Interviewer: What is the target, and where does the binder sit?

Designer: It is an OmpH family outer membrane protein from Flavobacteriales. Our 71-residue minibinder lies against a helical site that mixes hydrophobic and polar side chains. Every structure and outcome here is computed, with nothing measured at the bench.

Interviewer: The target sequence is: MKTLQLLLLLVTFSVSAQTTQTKVGTIDIDFVLSQMPEIVNVQKAVETYGKTLDADLTKKLEAYEKLVQEYTTNDPTYTILQRKTMQDSILNVETNINKFQQNAQKLITIKRDEELSPLYEKIGRSLEKVAKAQKYTQVMERTSNLVYIDNNFDLTLAVLNDMGIEVKEEE

The starting binder is: MTELEIIEMLKEQAKARFKQILKEKDEELEEAGGDVFKSIDIYLEKFDQRAEVSKTFFDLANLEQEVKEAQ

This is the structural model for those sequences.
Amino acid sequence: MKTLQLLLLLVTFSVSAQTTQTKVGTIDIDFVLSQMPEIVNVQKAVETYGKTLDADLTKKLEAYEKLVQEYTTNDPTYTILQRKTMQDSILNVETNINKFQQNAQKLITIKRDEELSPLYEKIGRSLEKVAKAQKYTQVMERTSNLVYIDNNFDLTLAVLNDMGIEVKEEE
Amino acid sequence: MTELEIIEMLKEQAKARFKQILKEKDEELEEAGGDVFKSIDIYLEKFDQRAEVSKTFFDLANLEQEVKEAQ
Repeated sequence: MKTLQLLLLLVTFSVSAQTTQTKVGTIDIDFVLSQMPEIVNVQKAVETYGKTLDADLTKKLEAYEKLVQEYTTNDPTYTILQRKTMQDSILNVETNINKFQQNAQKLITIKRDEELSPLYEKIGRSLEKVAKAQKYTQVMERTSNLVYIDNNFDLTLAVLNDMGIEVKEEE
Repeated sequence: MTELEIIEMLKEQAKARFKQILKEKDEELEEAGGDVFKSIDIYLEKFDQRAEVSKTFFDLANLEQEVKEAQ
């Protein structure tokens, strides 16, 4: 009877010694994205959109050149008002082309982010599942500012495995 | 060469550079072989380069008009 009471006491001490601790991991989201089969569709969509922007810019530049040629051809016969009107039209087309070009970089970035959004959602679901199963309290994105991580605390491969993605080494 | 002849030469150089950037874009995209991040970086870089060249061209066109009006 005293030996059983001692065993029960040892069990209670073991339960009382359990504590919750912070466990911080990392994930390389860009690498996970690069390994997802859907990434090819993102590339095609962004490439197609970029080609549309290139075609639109080409049309705008062609329209500009035609307007300048019309101005040059007809300039000797313009009234003062007609010449001013044509000069203003050329400047308006120039302004619109400049605005279009300034926005094109933003438009490509927006398109990329739209196409990546469902991939980020898949990563997030897998990361939550893996992080909970391995009892992580926080997971940080692995960036160039992260100087050191123990590889046992990096979740990149675990997330890829949960998603059914096999990573092949290359040289 | 006159001022106007120099400006016209520089405008033609800007147009040639614009067309060359488009050719470089297509060649670099083909060489990227479907690498998504390389392809996106190429698009961003080539749009930025073309915007700079177009600004130069329009600045030259505006300068050309100012020189013509001064004569």

What does the mutation K15Y do?

Designer: Lys15, in the binder's first helix, forms a salt bridge with target Glu65. The mutant's predicted binding is much weaker. No reliable pose emerges, so losing the charge pair is only a possible cause.

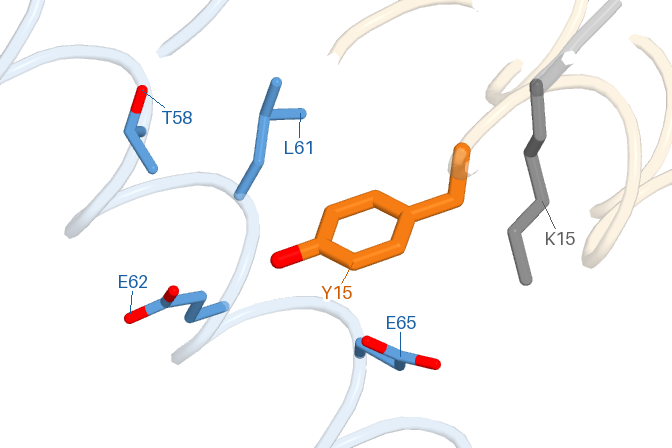
K15Y near target Glu65, with the old side chain gray, the new one orange and target residues blue. Each close-up shows one of several predicted models, with close polar atoms joined by dashes; the text goes by what most predictions agree on, which may be fewer bonds.

Interviewer: And F37Y, in the second helix?

Designer: Phe37 rests against target Leu33, and the change is predicted to be deleterious. Tyrosine keeps that contact, reaches target Arg112 and hydrogen-bonds to Asp30 and Tyr120. Those bonds may not repay the cost of taking its hydroxyl out of water.

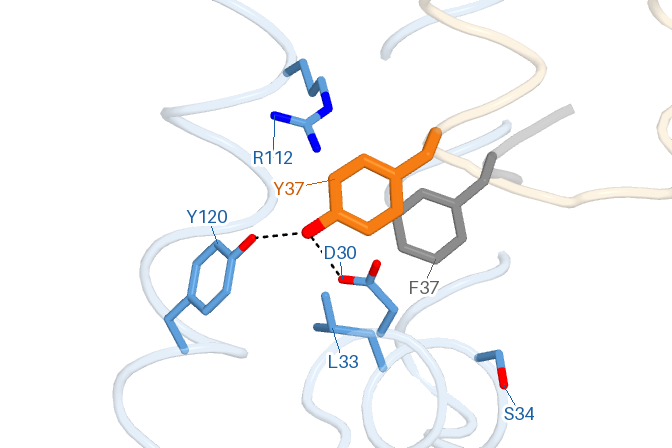
F37Y with target Asp30, Leu33, Arg112 and Tyr120.

Interviewer: What about A61I?

Designer: Ala61 grazes target Tyr64. Predicted binding is about the same. Isoleucine reaches target Val68, apparently adding too little to matter.

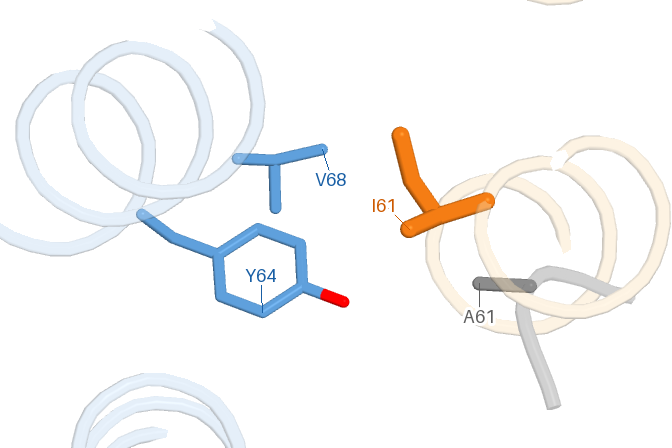
A61I beside target Tyr64 and Val68.

Interviewer: How does G34S+F47I fare?

Designer: Gly34, in the binder's loop, skims target Gln43, while Phe47 packs against target Leu53, Ala104 and Ile108. Predicted binding is weaker. Serine still only skims Gln43, and isoleucine keeps Ala104 but trades the other two for Gln105. Losing the ring may be responsible, though neither mutation is isolated.

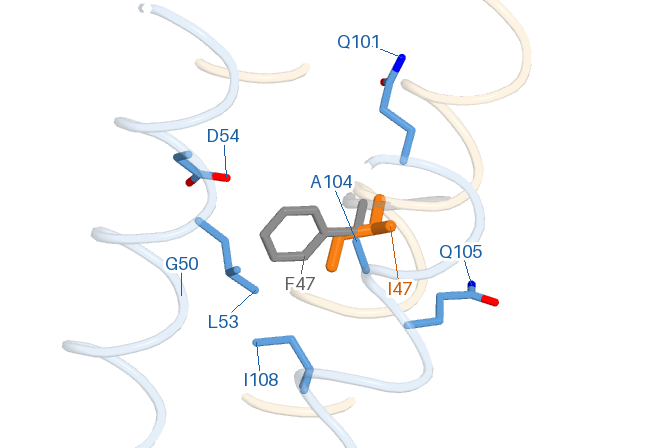
F47I among target Leu53, Ala104, Gln105 and Ile108.

Interviewer: And F58Q?

Designer: Phe58 contacts target Tyr64, Glu94, Ile97 and Asn98. The mutation is predicted to be deleterious. Glutamine retains only the first two, suggesting that a polar amide covers this patch less well.

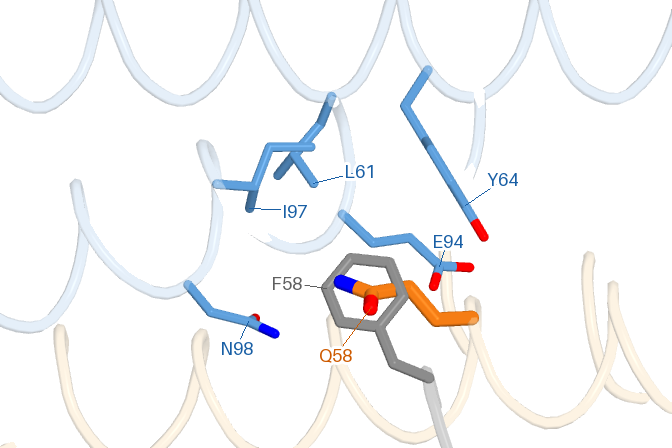
F58Q with target Tyr64, Glu94, Ile97 and Asn98.

Interviewer: What happens with L44V+F47I?

Designer: Leu44 lies against target Gln105 and Ile108, adjoining the patch under binder Phe47. Together they give weaker predicted binding. Valine scarcely reaches Gln105, and isoleucine meets target Gln101, Ala104 and Gln105. Both are smaller and beta-branched, so either could cost packing or helix stability.

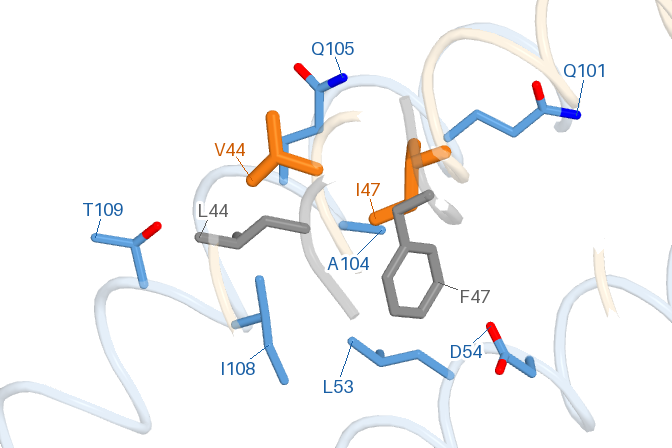
L44V+F47I near target Gln101, Ala104, Gln105 and Ile108.

Interviewer: What about S39A?

Designer: Ser39 brushes target Gln43, and replacing it is predicted to be neutral. Alanine makes no lasting contact, so the hydroxyl seems dispensable.

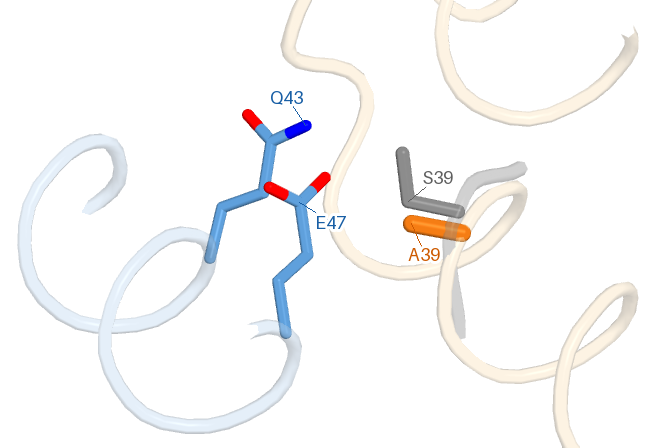
S39A near target Gln43 and Glu47.

Interviewer: And F18L?

Designer: Phe18, in the first helix, covers target Leu57 and Leu61. Predicted binding is weaker. The new leucine only just reaches Leu61, probably being too small to span both.

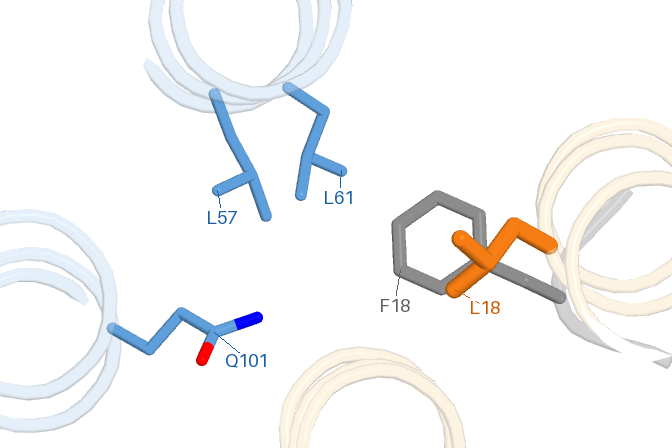
F18L with target Leu57 and Leu61.

Interviewer: What does E69A do?

Designer: Glu69 has marginal contact with target Gln87. Predicted binding is essentially unchanged. Alanine finds no steady partner, and there was presumably little to lose.

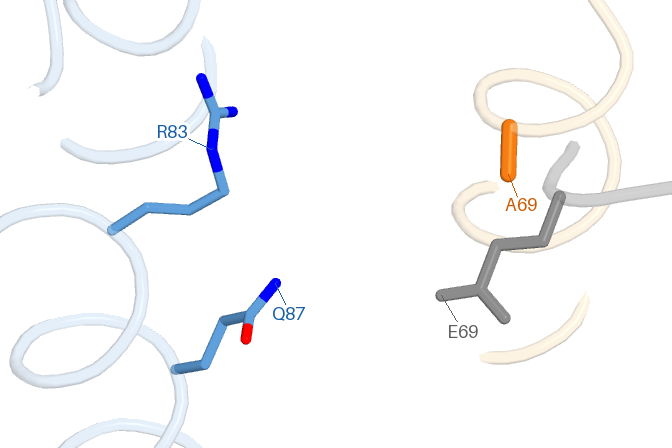
E69A near target Arg83 and Gln87.

Interviewer: How about F47V?

Designer: Phe47 spans target Leu53, Ala104 and Ile108, and this mutation is predicted to be strongly deleterious. The binder cannot be placed with confidence. As a single change, it suggests the large ring is an anchor.

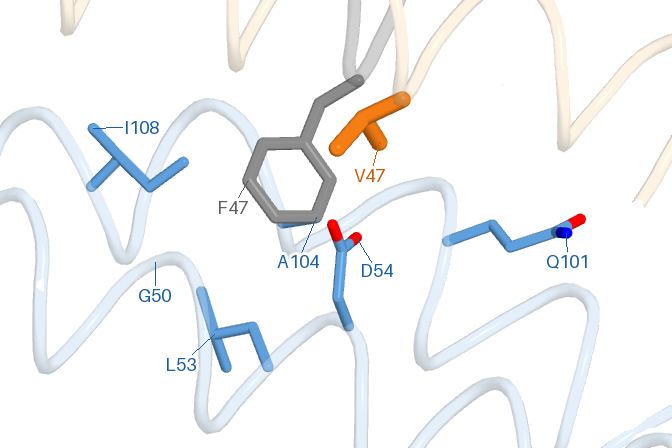
F47V among target Leu53, Ala104 and Ile108.

Interviewer: And E69W?

Designer: Again the glutamate hardly meets target Gln87, and the swap is predicted to be neutral. Tryptophan leans on target Arg83, perhaps too peripherally to help. The parent sequence is still the starting binder.

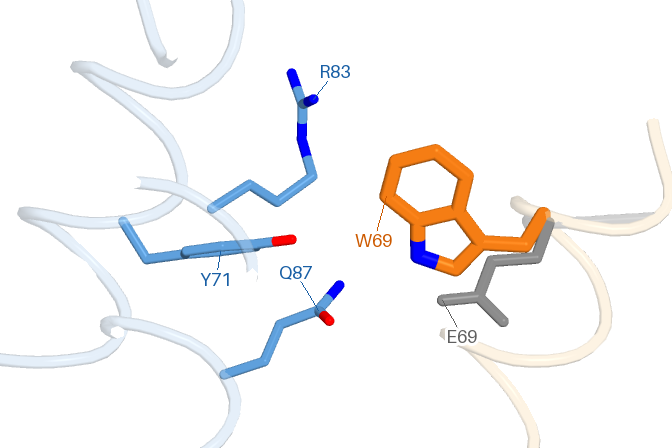
E69W with target Tyr71, Arg83 and Gln87.

Interviewer: What about I40W?

Designer: Ile40 sits against target Arg112. Predicted binding is stronger, and this mutant becomes the parent sequence. Tryptophan keeps Arg112 and adds target Val42, Val46 and Leu116. That wider hydrophobic coverage plausibly outweighs the loss of binder Tyr43's hydrogen bond to the target's Glu47 backbone.

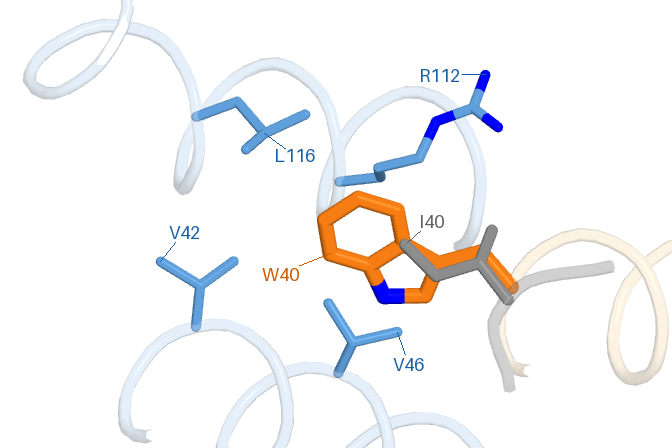
I40W among target Val42, Val46, Arg112 and Leu116.

Interviewer: How does F37Y+F47L fare?

Designer: Phe37 now touches target Asp30 and Leu33, and Phe47 touches target Leu53, Asp54, Ala104 and Ile108. The pair is predicted to be deleterious. The binder shifts, tyrosine hydrogen-bonds to Asp30, and leucine contacts only target Gln105. Either mutation could contribute.

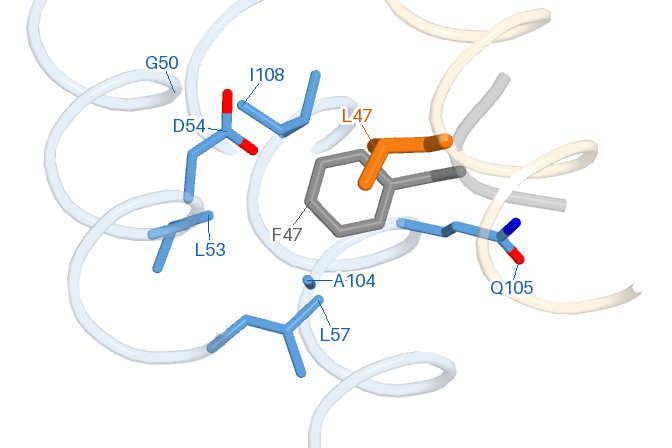
F47L with target Leu53, Ala104, Gln105 and Ile108.

Interviewer: And A51I+K55F?

Designer: Ala51 contacts target Gln101, while Lys55 grazes target Asn98. This pair is predicted to be beneficial, and both join the parent sequence. In a shifted pose, isoleucine meets target Leu57, Ile97 and Gln101, and phenylalanine meets Tyr64, Glu94, Ile97 and Asn98. Burying more hydrophobic surface probably helps, though the credit cannot be divided.

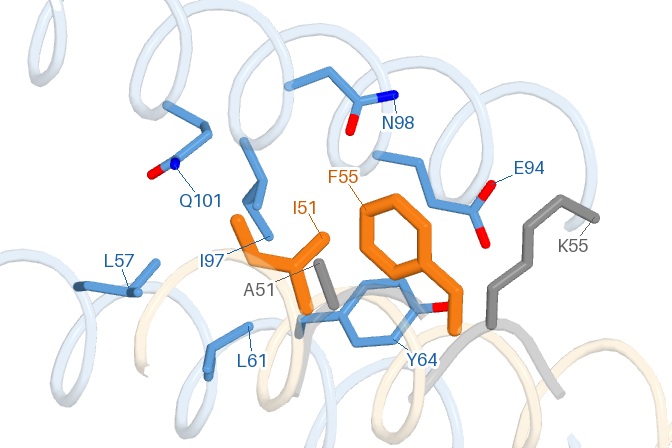
A51I+K55F near target Leu57, Tyr64, Ile97 and Gln101, with the old binder overlaid on the new pose.

Interviewer: What does I51S do?

Designer: Ile51 lies among target Leu57, Ile97 and Gln101. Predicted binding is far weaker. The pose moves and serine keeps only Gln101, which argues that this position needs nonpolar bulk.

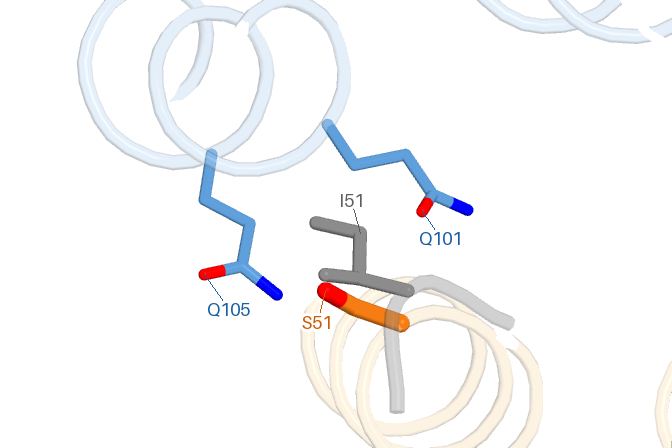
I51S near target Gln101 and Gln105, with the old binder overlaid on the new pose.

Interviewer: What about F37Y on this parent sequence?

Designer: Here Phe37 rests on target Arg112 and Leu116. The change is predicted to be strongly deleterious. Tyrosine hydrogen-bonds to target Tyr120 but loses Leu116, and distant binder Phe58 loses target Tyr71 and Gln87. Accommodating the hydroxyl may disturb packing along the helix.

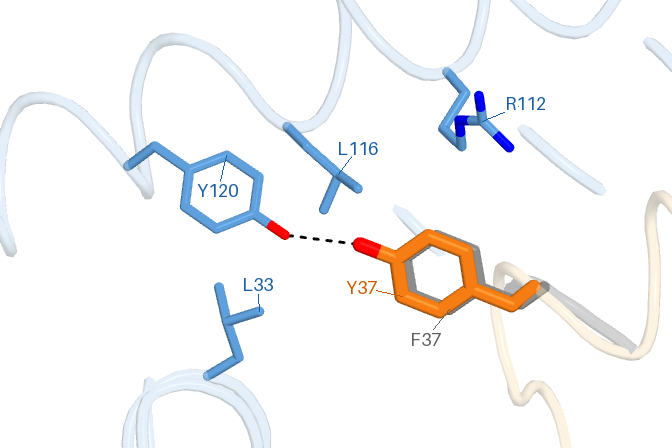
F37Y with target Arg112, Leu116 and Tyr120.

Interviewer: And W40V?

Designer: Trp40 now contacts target Val46, Tyr49, Gly50, Ile108 and Arg112. Predicted binding is stronger, so valine is carried forward. It keeps only Ile108 and Arg112, but binder Val36, Tyr43 and Lys46 gain packing against target Leu116, Ile108 and Asp54, respectively. Tryptophan may have suited the earlier pose, while a smaller residue lets its neighbours settle in this one.

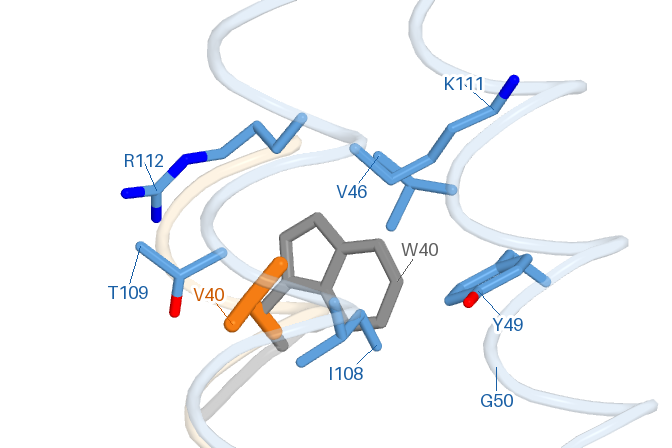
W40V among target Val46, Tyr49, Ile108 and Arg112.

Interviewer: How about Y43D?

Designer: Tyr43 lies over target Gly50 and Ile108. This mutant's predicted binding is much weaker. Aspartate hardly reaches either, and binder Lys46 loses its salt bridge to target Asp54. A short, charged side chain likely cannot replace a ring over this nonpolar surface.

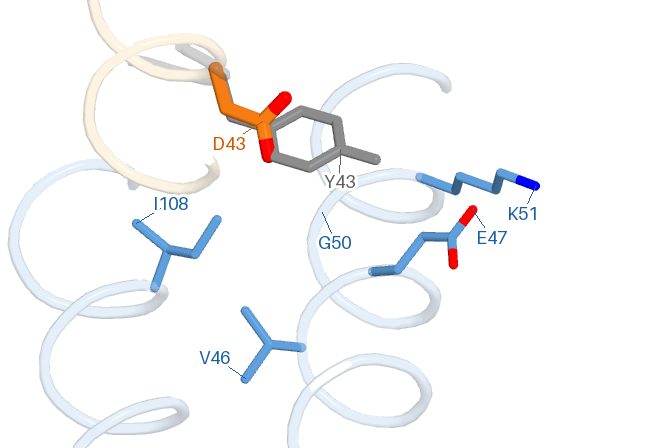
Y43D near target Gly50 and Ile108.

Interviewer: Which design is best overall?

Designer: The one carrying I40V+A51I+K55F, whose predicted binding is far stronger than the starting binder's, with a confidently modelled interface. Its sequence is: MTELEIIEMLKEQAKARFKQILKEKDEELEEAGGDVFKSVDIYLEKFDQRIEVSFTFFDLANLEQEVKEAQ

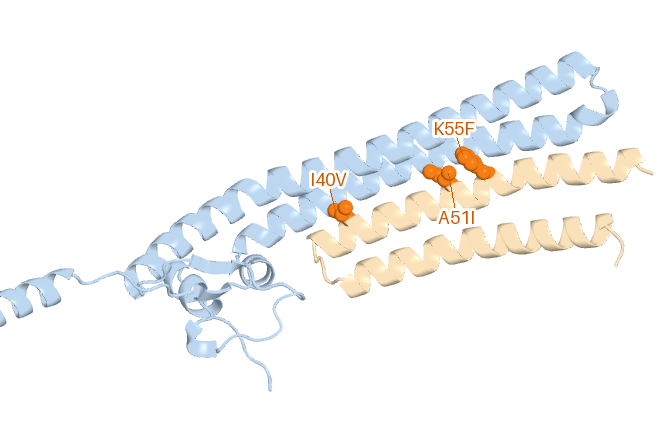
The final complex, with the target pale blue, the binder pale orange and side chains that differ from the start as orange spheres.

Interviewer: So what does this target want from a binder?

Designer: The predictions favor a long hydrophobic face on the binder's second helix. That means phenylalanine at 37 against target Leu33, Arg112 and Leu116, tyrosine at 43 over Gly50 and Ile108, and phenylalanine at 47 against Leu53, Leu57 and Ala104. Further along, they favor isoleucine at 51 with phenylalanine at 55, both beside target Ile97. Phenylalanine also beats glutamine at 58, and leucine at 18 in the first helix, though both comparisons come from the starting pose. Position 40 takes a hydrophobic residue whose best size seems to depend on the pose.

Modelled polar contacts flank this face, including salt bridges from binder Lys46 and Arg50 to target Asp54. Binder positions 39, 61 and 69 tolerate the changes tried in the starting design. The predictions argue against tyrosine at 15 or 37, shrinking 47, and small polar or charged residues at 43 or 51.